Mutational analysis of a minibinder against a DUF3253 protein

The target was a bacterial DUF3253 domain-containing protein.

Target sequence: MDRSIANTPETFSNEQIAEEILRLVNLRGPKKSICPSEAARHLGGGDYRDIMQQVRDVAAELIQKGDLRATQKGETVDPDEARGPIRLALPEADGA

Starting minibinder: SEELLRAYEEISDTLAALLESDLVRRMGIDPADLRRFDRLYFQFVAAIDNPRRAFRILRQILQLVRRVFGGHPEVVREFRRLYREYRRLLRAQ

Predicted structure:
């Protein structure tokens, strides 16, 4: 059997992952958030664990750029300092 | 309510973290059970605006956690705590 038909590993660019994260947080809306595994599962299906680290790295880049916010229990956190699961949300609006 | 939303988020985060944990990787869990966890996770996520439906799904999550993680009582206790807190908040509505 040809590898290209049955067993080609799925890979995703950082741009594809960023687009999916942003799509999901926008659908969720400014008052709510997503778990990073939602993006991984939407792209990777049953193989989502394979891309979890890439998803976390892309999310961290989006946060650093100001396009995304990390939260725990409704409060903004630094994703590099946080222990335990984080959620991803749209940044708060200026003057809010 | 904000408290109910926060409890919902804690449940989804805790389940996602469990299913991504080193514990789950090492347990050799039946793939059918992992698929059922994945289905329950997405059903719970989709129920964000329907707390009664979210609660029914949470009950199913707890039942599956008890069956699959019976040898890990800390996991079962955490999901029992999450279940009780969500129920309390839902009843306070």
């Amino acid at each position: 059997m040809d590898r290209s038909i049955a067993n080609t590993p799925e890979t995703f660019s950082n741009e594809q992952i960023a687009e999916e994260i942003l799509r999901l947080v926008n659908l969720r809306g400014p008052k709510k958030s997503i778990c990073p595994s939602e993006a991984a599962r939407h792209l990777g299906g049953g193989d989502y664990r394979d891309i979890m680290q890439q998803v976390r790295d892309v999310a961290a880049e989006l946060i650093q750029k100001g396009d995304l916010r990390a939260t725990q229990k409704g409060e903004t956190v630094d994703p590099d300092e946080a222990r335990g699961p984080i959620r991803l949300a749209l940044p708060e609006a200026d003057g809010a | 309510s904000e408290e109910l939303l926060r409890a919902y988020e804690e449940i989804s985060d805790t389940l996602a973290a469990l299913l991504e944990s080193d514990l789950v990787r090492r347990m050799g869990i039946d793939p059918a059970d992992l698929r059922r966890f994945d289905r329950l996770y997405f059903q719970f996520v989709a129920a964000i605006d329907n707390p009664r439906r979210a609660f029914r799904i949470l009950r199913q999550i707890l039942q599956l956690v008890r069956r699959v993680f019976g040898g890990h009582p800390e996991v079962v206790r955490e999901f029992r705590r999450l279940y009780r807190e969500y129920r309390r908040l839902l009843r306070a509505q």

All structures were computer models, and effects on binding were predicted from them rather than measured.

The first mutant, S12T+D13R in helix 1, was predicted to destabilize the complex severely. In the starting design, which served as the baseline, binder S12 hydrogen-bonded to target R87 and binder D13 formed a salt bridge with it. The mutant could not be placed reliably, but an arginine at position 13 would plausibly repel R87.

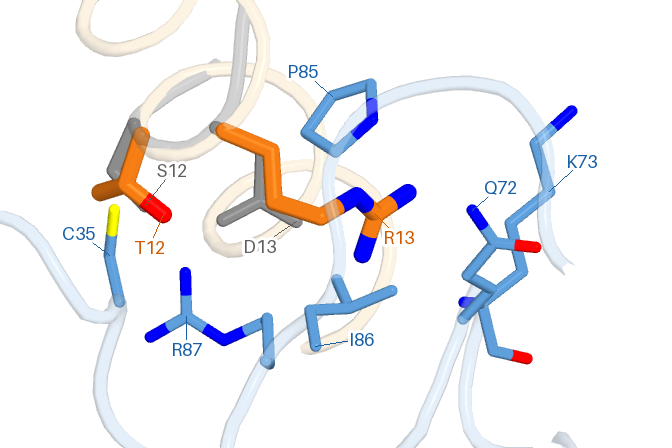
S12T+D13R overlaid on the baseline pose near target C35, P85 and R87, with old side chains gray, new ones orange and target residues blue. The close-ups each come from a single predicted structure, whose polar contacts are dashed; the text goes by what most predictions agree on, which may be fewer bonds.

D13S+D49S was a far poorer predicted binder. It removed the acids that had paired with target R87 from helix 1 and with target K32 from the loop after helix 3. No dependable binding mode emerged, possibly because neutral serines could not replace those salt bridges.

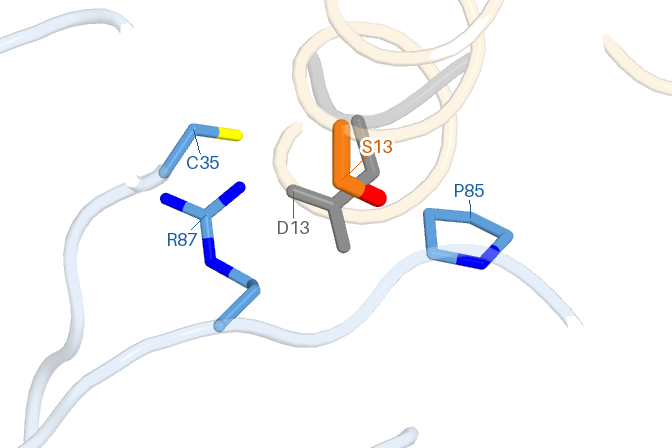
D13S beside target C35, P85 and R87.

E20Y+V45E, in helices 1 and 3, was expected to reduce affinity. Binder Y20 lay against target R49, M52 and R56, but lacked the glutamate's hydrogen bond to target S37 and salt bridge to R56. Binder E45 put a negative charge beside target E38, where valine had packed, so repulsion may have contributed.

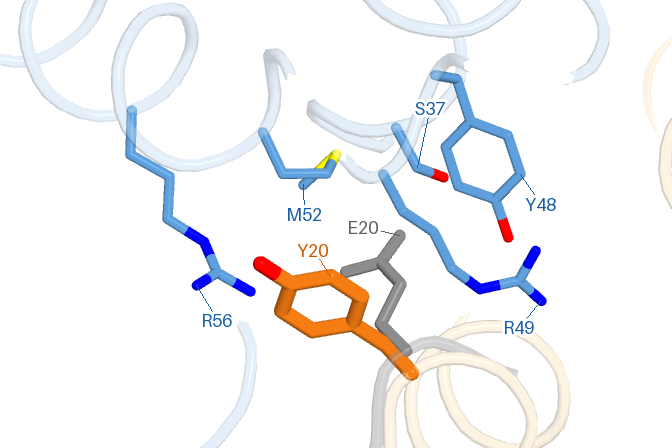
E20Y among target S37, Y48, R49, M52 and R56.

For D13W+A17V, both in helix 1, predicted affinity fell sharply. Binder D13 had contacted target P85 and R87, while A17 only grazed P85. The mutant's placement was uncertain, leaving lost charge and added bulk as possible causes.

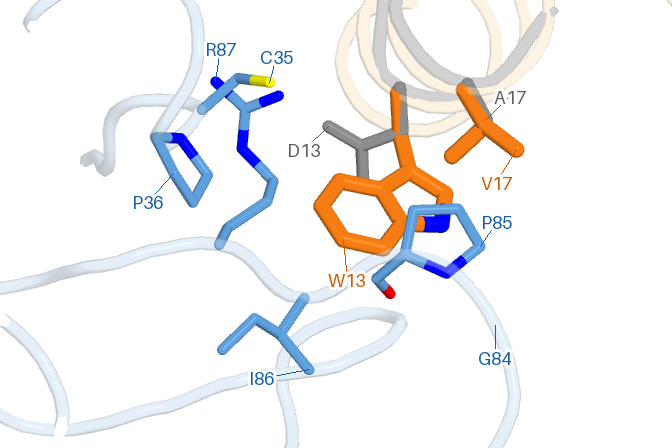
D13W+A17V overlaid on the baseline pose near target C35, P85 and R87.

S12Y+L19F, also in helix 1, was predicted to destabilize the complex greatly. No trustworthy pose was obtained. Tyrosine may have been too large for the site where serine met target R87. Binder L19 had bonded to target R49 through its backbone, which revealed little about the side chain needed there.

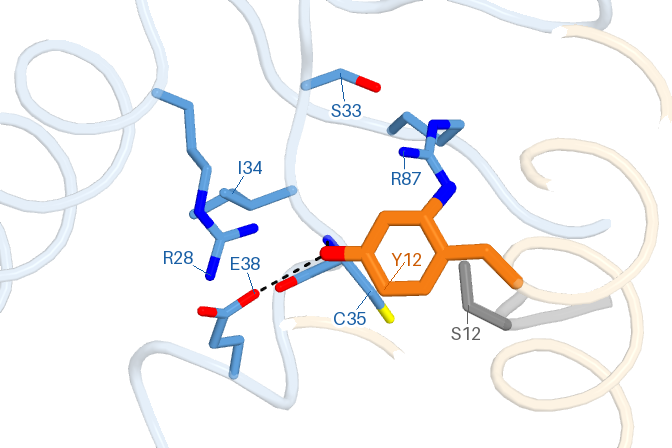
S12Y near target S33, C35, E38 and R87.

Y41H+I48F gave a much poorer predicted binder. In helix 3, binder Y41 had rested against target E38 and R41, whereas the smaller histidine scarcely reached the target. In the loop, F48 kept the isoleucine's contact with target R28 but not with K32. Helix 1 also lost hydrogen bonds to target S37, R49 and R87, suggesting a wider disturbance.

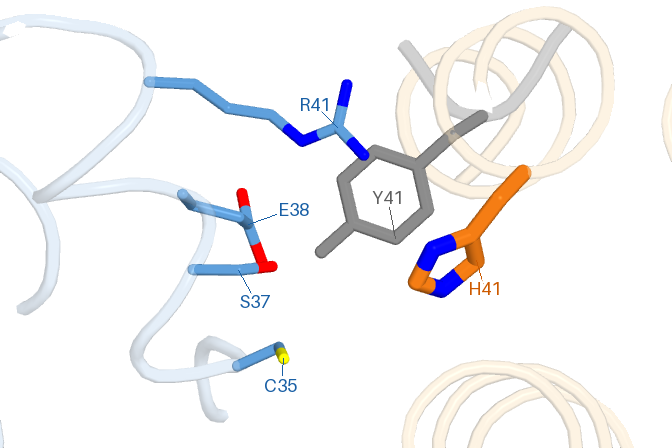
Y41H with target C35, S37, E38 and R41.

S12V+L34K was expected to reduce affinity markedly. Valine lacked the hydroxyl that had bonded to target R87. In helix 3, lysine introduced a positive charge where leucine had brushed target R49. Either could have mattered, but the model was too uncertain to show new contacts.

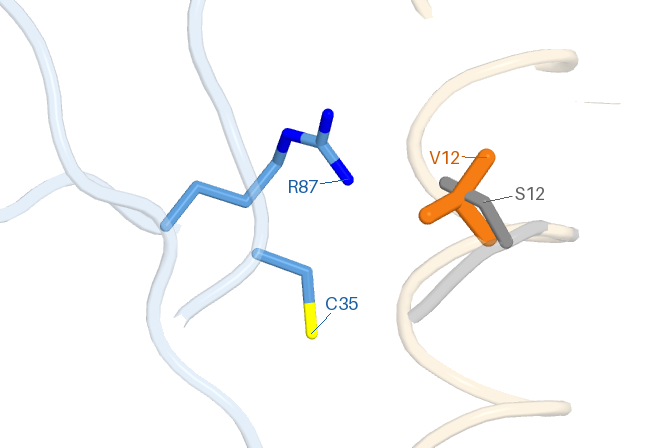
S12V overlaid on the baseline pose beside target C35 and R87.

F42Q+D49Q was a poorer predicted binder. Binder F42 in helix 3 had packed against target R41 and H42, and D49 had formed a salt bridge with target K32. The glutamines made only glancing contacts, and binder E20, Y41 and I48 each lost some packing as well.

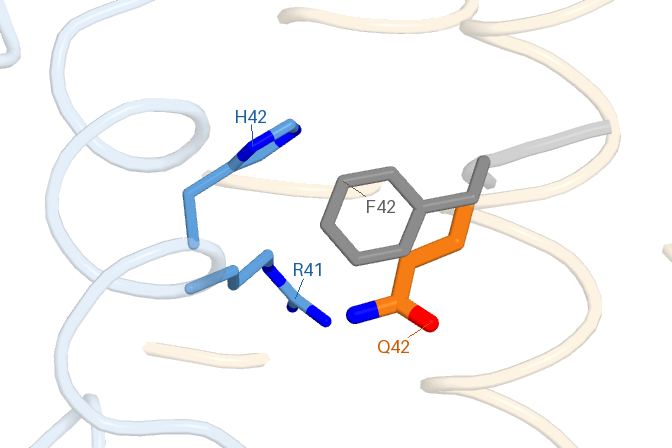
F42Q beside target R41 and H42.

E20L+F42Q was predicted to stabilize the complex greatly and became the baseline. Binder L20 gave up the glutamate's polar bonds to target S37 and R56 and nestled against target Y48, R49 and M52, whose ring and aliphatic segments may suit leucine. Binder D38 gained a salt bridge to target R49, while Y41 lost contact with target E38. Binder Q42 again hardly reached target R41, so the contacts pointed toward position 20, although neither mutation was tested alone.

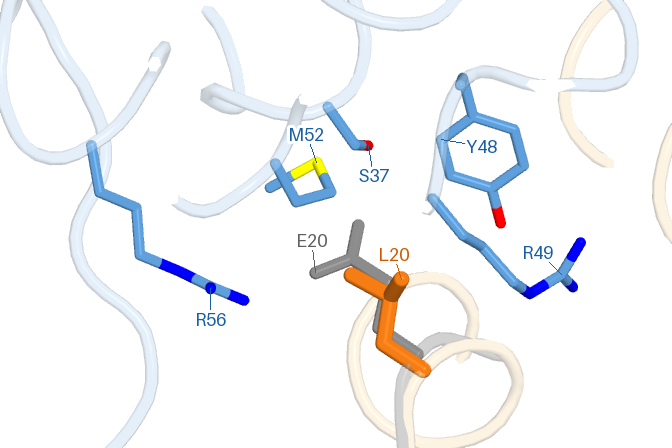
E20L among target S37, Y48, R49, M52 and R56.

On this baseline, L20E+I48V was expected to reduce affinity substantially. The restored glutamate recovered its bonds to target S37 and R56, but the links from binder D38 to target R49 and from binder S12 to target R87 disappeared. In the loop, the shorter valine touched target K32 but no longer R28.

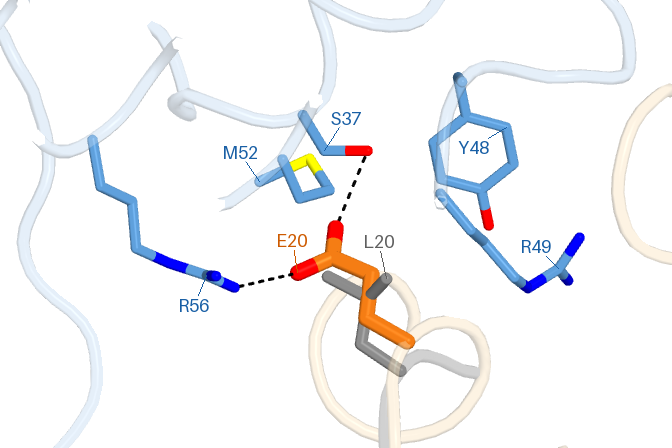
L20E among target S37, Y48, R49, M52 and R56.

S12E+Q42D was a better predicted binder, and both mutations joined the baseline. Binder E12 replaced the serine's hydrogen bond to target R87 with a salt bridge and packed against target C35. Binder D42 turned a marginal contact with target R41 into another salt bridge. Together, these gains apparently outweighed the closeness of E12 to the negatively charged target E38.

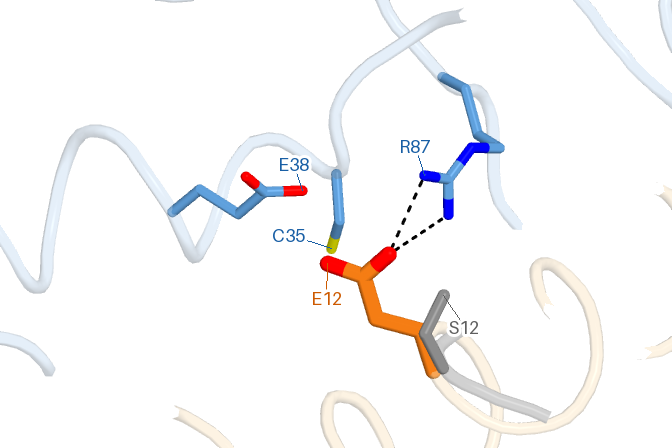
S12E beside target C35, E38 and R87.

E9D+L19K, in helix 1, was predicted to destabilize the complex severely. Binder E9 had hydrogen-bonded to target S33 and paired with target R87. Aspartate may have been too short to do both, and lysine at position 19 may have repelled target R49, but no reliable pose was available to check either idea.

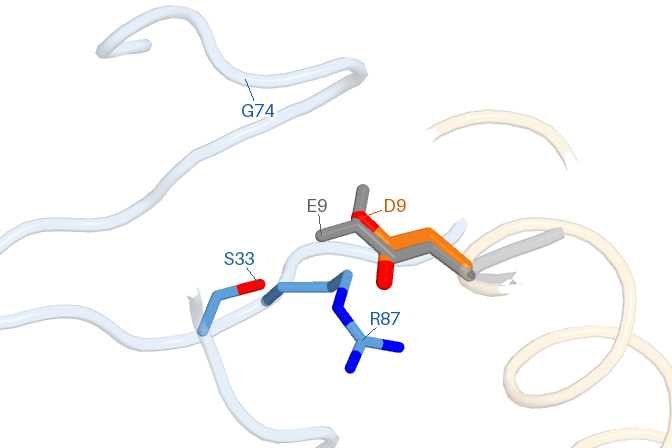
E9D overlaid on the baseline pose near target S33, G74 and R87.

D13S+I48V was expected to reduce affinity. Binder S13 still touched target P85 but held target R87 by a hydrogen bond instead of a salt bridge, and V48 again lost target R28. New backbone-mediated hydrogen bonds from binder E9 to target S33 and R87 evidently did not compensate.

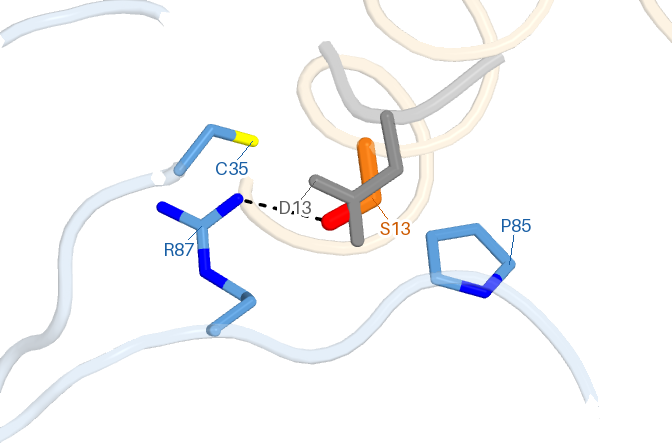
D13S beside target C35, P85 and R87.

E12D+D49H yielded a far poorer predicted binder. The shorter binder D12 kept the salt bridge to target R87 but no longer reached target C35. In the loop, H49 lay against target K32 without the aspartate's charge pairing. The costs of the two losses could not be separated.

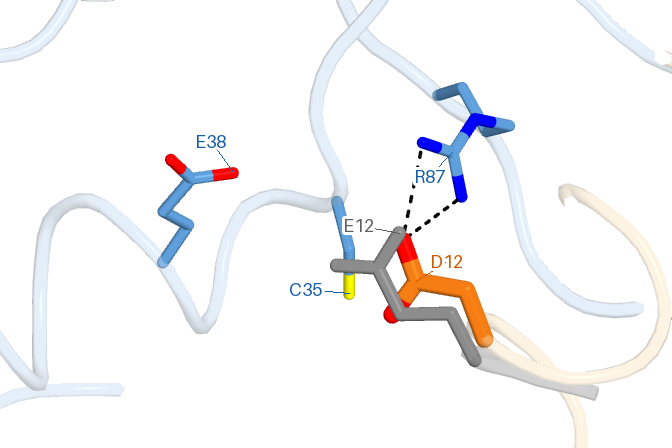
E12D beside target C35, E38 and R87.

L20E+Y41L left predicted affinity essentially unchanged, and the baseline was kept. Binder E20 traded packing against target Y48 and R49 for a salt bridge to target R56, while L41 preserved the tyrosine's contact with target R41. Binder D38 lost its salt bridge to R41 and engaged Y48, and binder L5 lost target K32. These changes may have offset one another, and leucine at position 20 appeared dispensable in this combination.

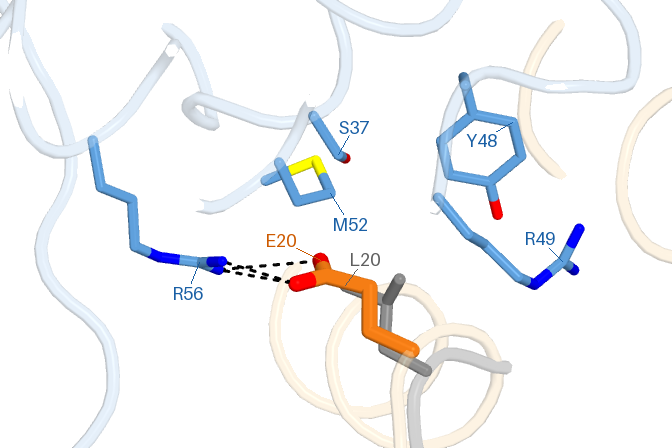
L20E with target S37, Y48, R49, M52 and R56.

E12L+A16Q, in helix 1, was predicted to destabilize the complex greatly. Where alanine had made little contact, binder Q16 packed against target C35 and hydrogen-bonded to target S37, R41 and Y48. Binder L12, however, lost the glutamate's contact with C35 and its salt bridge to target R87. That loss may have outweighed the new bonds, although glutamine could have carried a cost of its own.

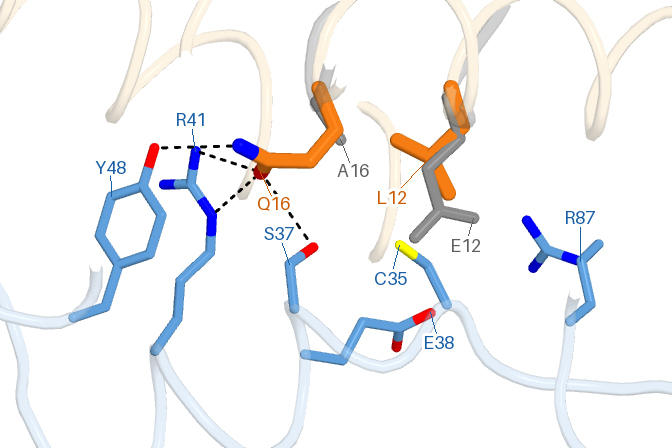
E12L+A16Q among target C35, S37, E38, R41, Y48 and R87.

The best design carried S12E+E20L+F42D and was a far better predicted binder than the starting design, with a confidently modelled interface.

Final sequence: SEELLRAYEEIEDTLAALLLSDLVRRMGIDPADLRRFDRLYDQFVAAIDNPRRAFRILRQILQLVRRVFGGHPEVVREFRRLYREYRRLLRAQ

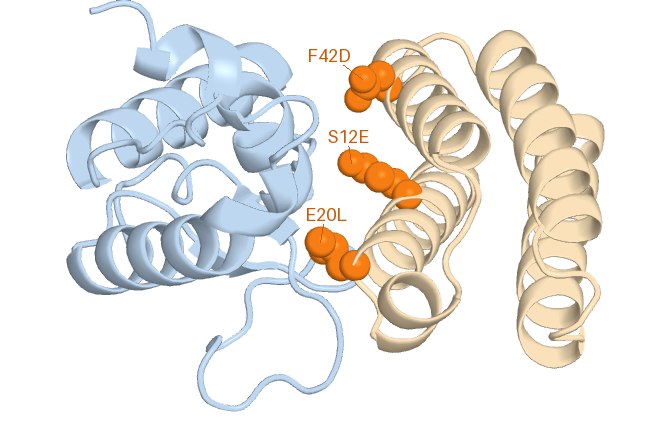
The final complex, with the target pale blue, the binder pale orange and side chains that differ from the start as orange spheres.

Overall, the predictions favored a binder that met the target's basic residues with acids. Binder E9, E12 and D13 converged on target R87, binder D38 and D42 paired with target R41, and binder D49 with target K32. Nonpolar packing complemented these charges, with binder L20 against target Y48, R49 and M52, V45 against target E38, and I48 against target R28 and K32. Positions 20 and 41 allowed some latitude, since glutamate and leucine together did about as well as leucine and tyrosine.

The predictions disfavored mutants that removed the acid at binder position 13 or 49, shortened E9, E12 or I48, placed a hydrophobic or aromatic residue at position 12, or introduced positive charge near target R49 or R87. Because every mutant carried two changes, these preferences for individual positions remained inferences.